# Mutating a nanobody against ribosomal protein uL22

The target was uL22, a protein of the large subunit of the bacterial ribosome. Its site had two parts: a largely helical patch bearing leucine, valine, isoleucine and histidine side chains, and an extended C-terminal tail rich in proline and basic residues. The binder was a nanobody, numbered here sequentially along its chain rather than by an antibody scheme.

Target sequence: MLSVARARFLRITPRKLRVVADLVRGRTVAQAIVILDHTPKHGSAVLKKILKSAQTSAQIKDPAAKPEELRIATLTVDGGPVLKRWMPRAHGRATPIIKRTAHAVVELEKESAPEPKARIAK

Starting nanobody sequence: QVQLVESGGGLVQAGGSLRLSCAASRSNFVLYDMGWYRQAPGKQRELVADIRHSGRTDYADSVKGRFTIARDNAKNTAYLQMNSLKPEDTAVYYCNADPLARGKDELWGQGTQVTVSS

Here is the predicted structure of the unmutated complex.
Amino acid sequence: MLSVARARFLRITPRKLRVVADLVRGRTVAQAIVILDHTPKHGSAVLKKILKSAQTSAQIKDPAAKPEELRIATLTVDGGPVLKRWMPRAHGRATPIIKRTAHAVVELEKESAPEPKARIAK
Amino acid sequence: QVQLVESGGGLVQAGGSLRLSCAASRSNFVLYDMGWYRQAPGKQRELVADIRHSGRTDYADSVKGRFTIARDNAKNTAYLQMNSLKPEDTAVYYCNADPLARGKDELWGQGTQVTVSS
Repeated sequence: MLSVARARFLRITPRKLRVVADLVRGRTVAQAIVILDHTPKHGSAVLKKILKSAQTSAQIKDPAAKPEELRIATLTVDGGPVLKRWMPRAHGRATPIIKRTAHAVVELEKESAPEPKARIAK
Repeated sequence: QVQLVESGGGLVQAGGSLRLSCAASRSNFVLYDMGWYRQAPGKQRELVADIRHSGRTDYADSVKGRFTIARDNAKNTAYLQMNSLKPEDTAVYYCNADPLARGKDELWGQGTQVTVSS
């Protein structure tokens, strides 16, 4: 592992974040950024920020590392604590609002060589 | 759904040139690694050339120096320039699009015939 980025208390549900995480898990950072840039979901911006943080940490350890050489080895999304909010109502009453949060972990490793395209296809 | 449409095949004499085109109908073309495969009668479909979303290219040994793959992301099109054609290059050429995102299926064109006469 070259670097790890952890993001806690993300203001997005784990389900919504997993939708975009599933698209990029196992890809290089370069591939993932292209995918996320063309995925119009809130989770895409959230995940892109986390990936760029992990890339920066990797480049501190290996300044020559390029995004196309950094593979997403681990991308996990877990449930975080819920946040309670109150919606004001008439007559001094308030209605509780539950806001789910998520935690994410990204581990990057340096990819030795790109996987070649299959030489024989059906 | 994205569809791939090949064009540019045909009959050509040995030593001649052809340019194949593969147009994607209406997708974010930048999300695909593109490739050309060919299949001669009685043989397996084999990779000829590929071009990654990054622009990186790779070629089968049998075509290096003669074929050039390119992509134009603004036109959603991949190209295969085939120079110094040989009778051994005779095959049906298929365009392939391999998605970057997980959980999506690769796409194939219908194929275009290339015939190189001696």

In the starting complex, the nanobody's CDR1 and CDR3 loops met the helical patch, while the tail ran past CDR2 and across the framework. Each mutant was made from the best design so far and compared with it. However plausible, the structures and binding effects described here were all computed, not measured.

## R102Y

Arg102, in the nanobody's CDR3, packed against target Leu23 and Arg25 and hydrogen-bonded to the backbone of both. With tyrosine in its place, the nanobody was predicted to bind worse. No reliable pose emerged, but a rigid ring may have been unable to follow the path of arginine's long, flexible side chain.

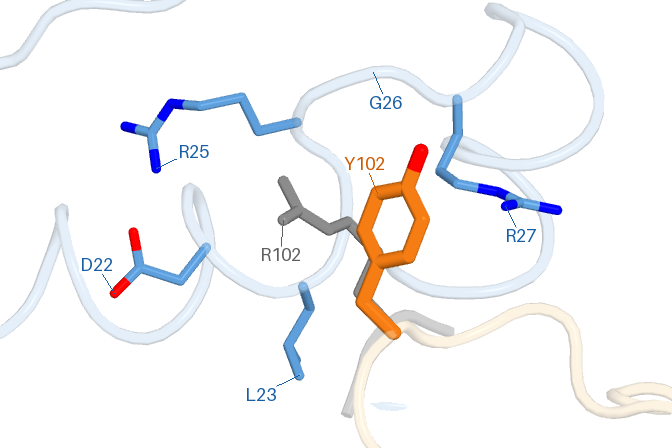
R102Y beside target Leu23, Arg25 and Arg27, with the old side chain gray, the new one orange and target residues blue. Dashes in these pictures mark polar contacts in a single prediction; the text counts only contacts that most of the models share.

## R102D

This mutation reversed the charge of the same arginine, which lay against target Leu23 and Arg25. Predicted affinity fell, and the binding mode was uncertain. Although an acid might seem suited to a neighboring arginine, the two substitutions together suggested that Arg102's reach and hydrogen bonding mattered more than charge pairing.

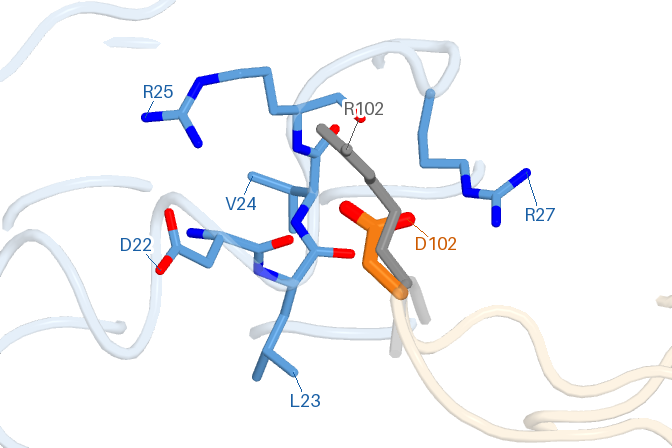
R102D laid onto the earlier design's pose, near target Asp22, Leu23, Arg25 and Arg27.

## A101P

The adjacent CDR3 residue, Ala101, rested on target Leu23 and Ile35. The proline mutant was predicted to bind worse and could not be placed with confidence. Proline restricts the backbone and removes its amide hydrogen, which may have distorted a loop whose neighboring residues made backbone hydrogen bonds to the target.

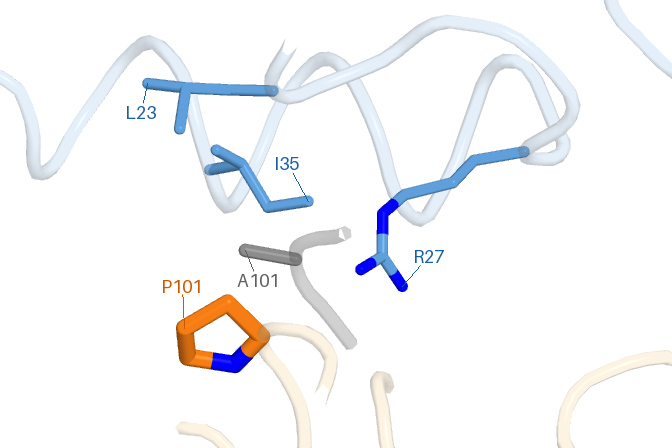
A101P with target Leu23, Arg27 and Ile35.

## L100M

Leu100 of CDR3 packed against target Val34 and Ile35, and its backbone hydrogen-bonded to Arg27. Substituting methionine decreased predicted affinity and left the pose unresolved. Both residues are hydrophobic, so the patch may have favored leucine's branched shape over a more flexible chain.

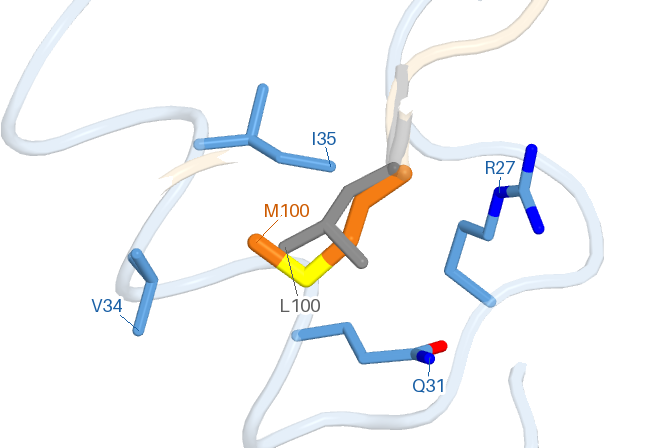
L100M with target Arg27, Gln31, Val34 and Ile35.

## V30F

In CDR1, Val30 lay against target His38. Phenylalanine here was predicted to make the nanobody bind worse. An aromatic ring can stack on histidine, but no dependable pose supported that arrangement; the ring may have been too bulky.

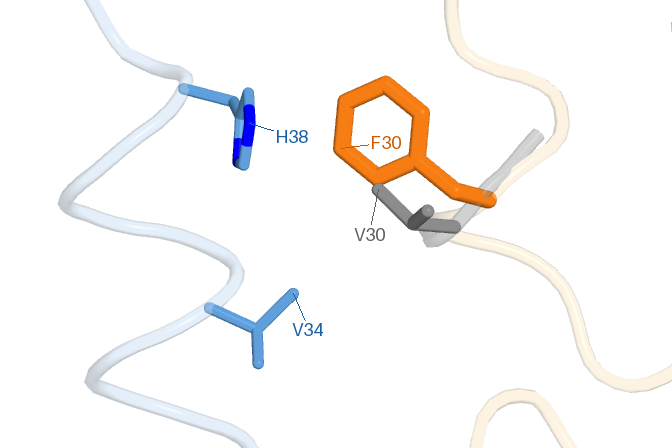
V30F beside target Val34 and His38.

## L31F

Leu31, also in CDR1, touched Val34, Ile35 and His38 on the target helix. Predicted affinity fell when it became phenylalanine, and no clear complex was obtained. The mutation preserved hydrophobicity, which suggested that size and shape also counted here.

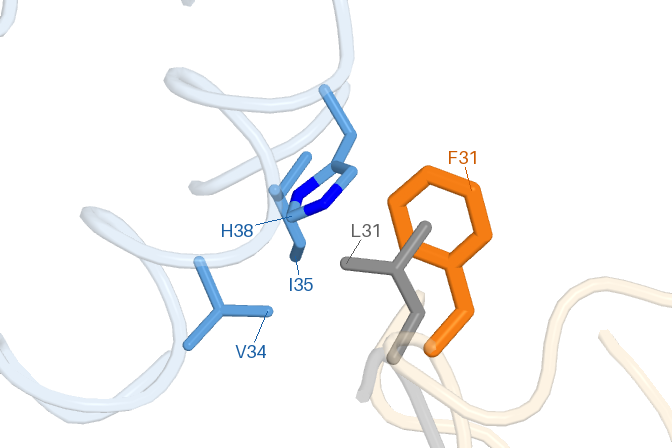
L31F against target Val34, Ile35 and His38.

## N96W

Asn96, at the base of CDR3, hydrogen-bonded to Lys117 in the target's tail. The tryptophan mutant was predicted to bind worse, with no trustworthy pose. Its large ring could have crowded the lysine as well as removing a hydrogen-bond acceptor.

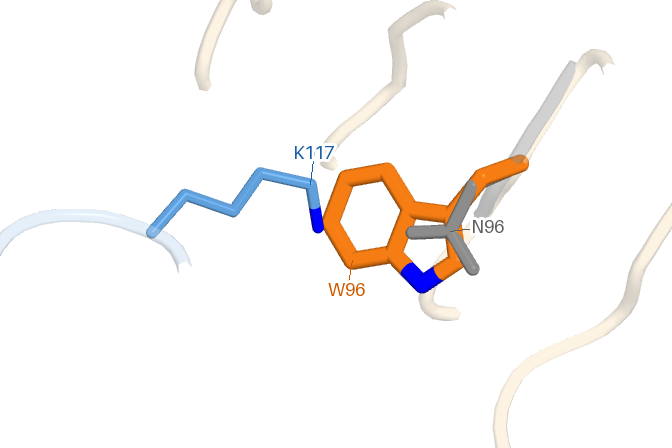
N96W laid onto the earlier design's pose, beside target Lys117.

## L31R

Arginine was next substituted for the CDR1 leucine that contacted target Val34, Ile35 and His38. Predicted affinity decreased. The pose was again uncertain, but a long, charged side chain was probably a poor match for this largely nonpolar surface.

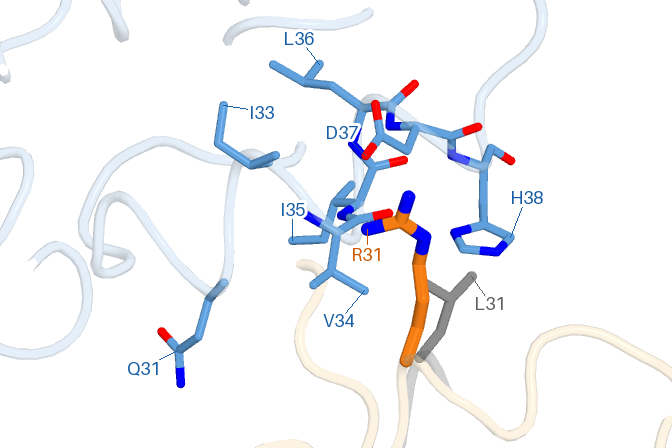
L31R laid onto the earlier design's pose, near target Val34, Ile35, Asp37 and His38.

## R52E

Arg52 in CDR2 donated a hydrogen bond to the backbone of target Glu115. With glutamate there, the nanobody was predicted to bind worse and had no well-defined pose. A carboxylate cannot donate that bond, and it may also have been repelled by the target's glutamate.

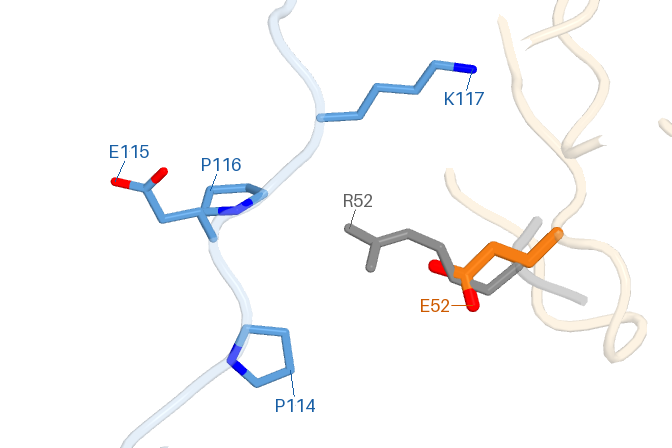
R52E alongside target Pro114, Glu115, Pro116 and Lys117.

## T57A

Thr57 in CDR2 made no persistent contact with the target. Changing it to alanine left predicted affinity about the same. Alanine made no steady contact either, consistent with a position outside the interface, although the nanobody's Arg102 lost its packing against target Arg25. The mutation was not kept.

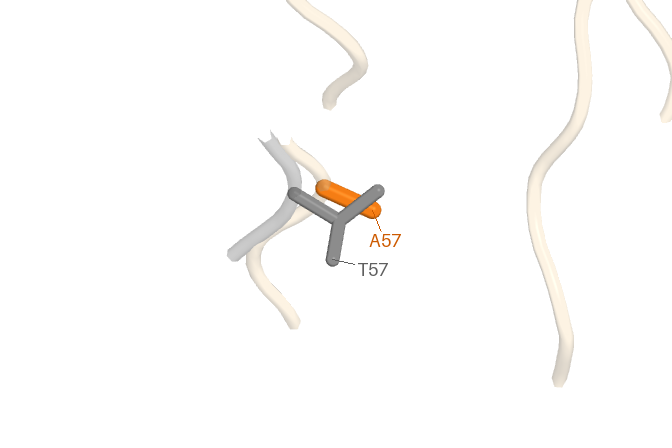
T57A, with no target residue close enough to be drawn.

## L31N

This mutation put a small, polar asparagine in place of Leu31, which packed on target Val34, Ile35 and His38. Predicted affinity fell, and the complex could not be modelled reliably. Aromatic, charged and polar replacements had now all fared worse, implying a preference for an aliphatic side chain of about leucine's size.

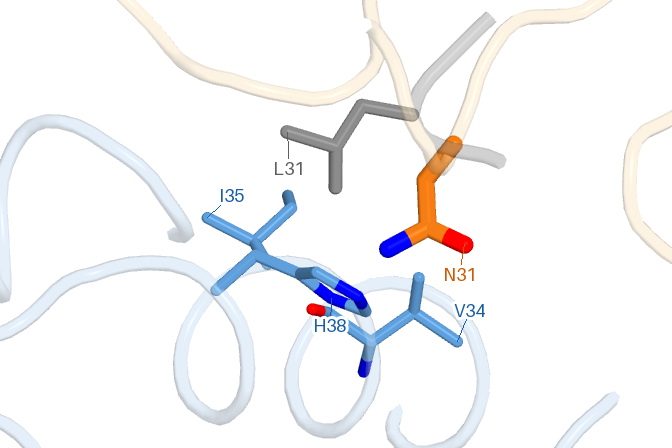
L31N laid onto the earlier design's pose, facing target Val34, Ile35 and His38.

## M34I

The nanobody's Met34, in CDR1, had no steady contact with the target. The isoleucine mutant was predicted to bind better and became the best design so far. Ile34 only grazed target Lys117, too little to explain the gain. This position usually points into the nanobody's core, so the β-branched residue may have steadied the strand beneath the interface.

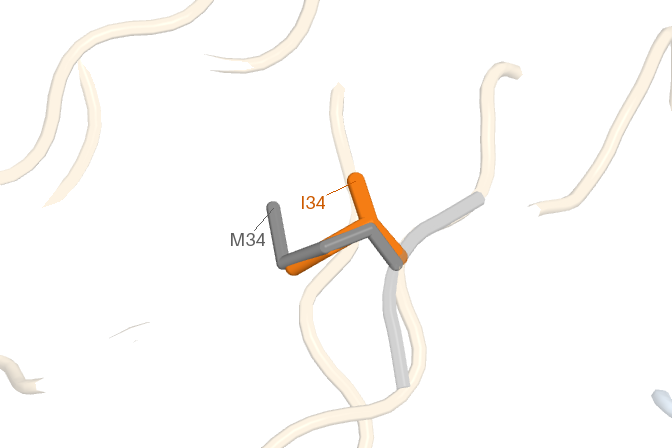
M34I, with no target residue near enough to appear.

## H53Y

On the M34I background, His53 of CDR2, which packed against target Gln31, was changed to tyrosine. Predicted affinity rose sharply, and the mutation was carried forward. Tyr53 kept the contact with Gln31 and also reached target Val34. Its larger ring probably covered more of the exposed helix, extending the packing supplied by the nanobody's Leu31 and Leu100.

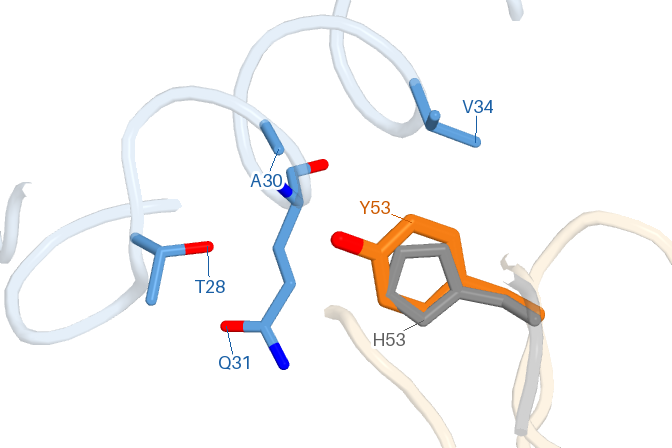
H53Y with target Thr28, Ala30, Gln31 and Val34.

## G35V

In M34I+H53Y, the CDR1 residue Gly35 made only a glancing contact with target Lys117. Valine increased predicted affinity, and this mutant became the best design so far.

Val35 packed against the lysine, and the surrounding nanobody residues changed their contacts too. Asp33 gained packing and a salt bridge with Lys117, while Asn96 lost its hydrogen bond and the positive charge of Arg52 came close to the lysine's. Valine probably filled space beside the lysine's hydrocarbon chain and steered its charged tip toward Asp33, outweighing those costs.

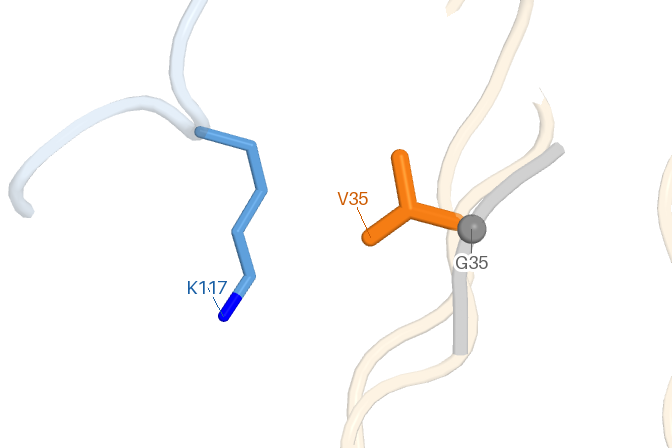
G35V beside target Lys117.

## D33I

In M34I+G35V+H53Y, Asp33 of CDR1 packed against target Lys117 and formed a salt bridge with it. The isoleucine mutant was predicted to bind far worse and gave no credible pose. Isoleucine could offer packing but could not balance the lysine's charge, a loss that was probably more costly with the nanobody's Arg52 nearby.

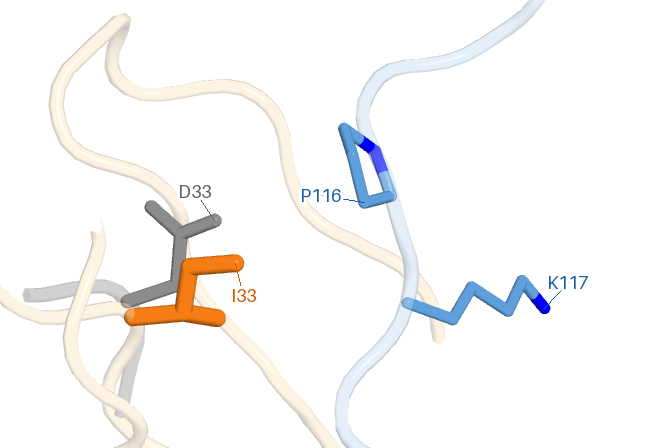
D33I near target Pro116 and Lys117.

## R56T

Arg56 in CDR2 had packed against target Pro114 at the start but only brushed it in the best design so far. With threonine there, predicted affinity was essentially unchanged. Thr56 made no lasting contact, suggesting that the arginine had contributed little. The mutation was not kept.

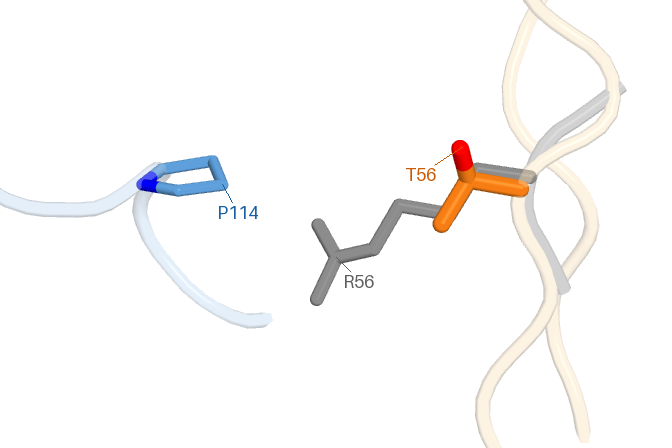
R56T near target Pro114.

## The resulting design

The best design overall was M34I+G35V+H53Y. It was predicted to bind far better than the starting nanobody, and its interface was modelled with confidence.

Final nanobody sequence: QVQLVESGGGLVQAGGSLRLSCAASRSNFVLYDIVWYRQAPGKQRELVADIRYSGRTDYADSVKGRFTIARDNAKNTAYLQMNSLKPEDTAVYYCNADPLARGKDELWGQGTQVTVSS

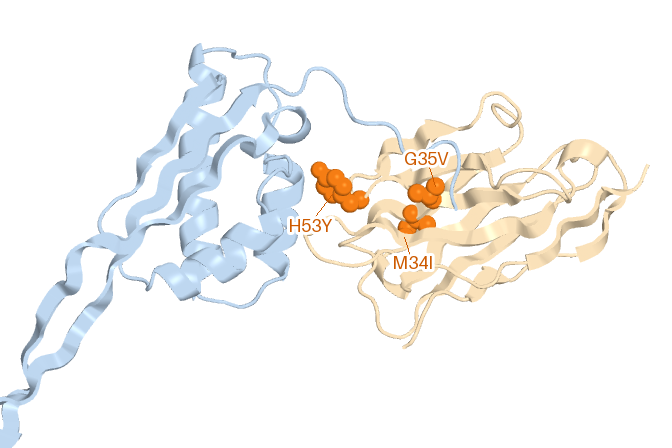
The whole final complex, with the target pale blue, the nanobody pale orange and the side chains that differ from the start shown as orange spheres.

## What the predictions favored

At the target's helical patch, the predictions favored closely fitted nonpolar side chains on the nanobody: Val30 against His38, Leu31 against Val34 and His38, Leu100 against Val34 and Ile35, and Ala101 against Leu23 and Ile35. A larger aromatic ring helped at position 53, where tyrosine spanned target Gln31 and Val34. Arginine was preferred at 102, beside target Leu23 and Arg25, despite the like charge.

In the tail, target Lys117 was best served by nonpolar packing from the nanobody's Val35 and salt bridges from Asp33 and Asp98. Ile34 seemed to help indirectly, and Arg52 donated a hydrogen bond to the backbone of target Glu115. Framework residues Tyr37, Gln44, Arg45, Leu47 and Trp108 held the rest of the tail through packing and hydrogen bonds to its backbone, though none was mutated.

The predictions argued against bulky rings at nanobody positions 30, 31, 96 and 102, polar or charged residues at 31, methionine at 100, proline at 101 and acids at 52 or 102. Above all, they disfavored trading the charge of Asp33 for a hydrophobic side chain once it was paired with target Lys117.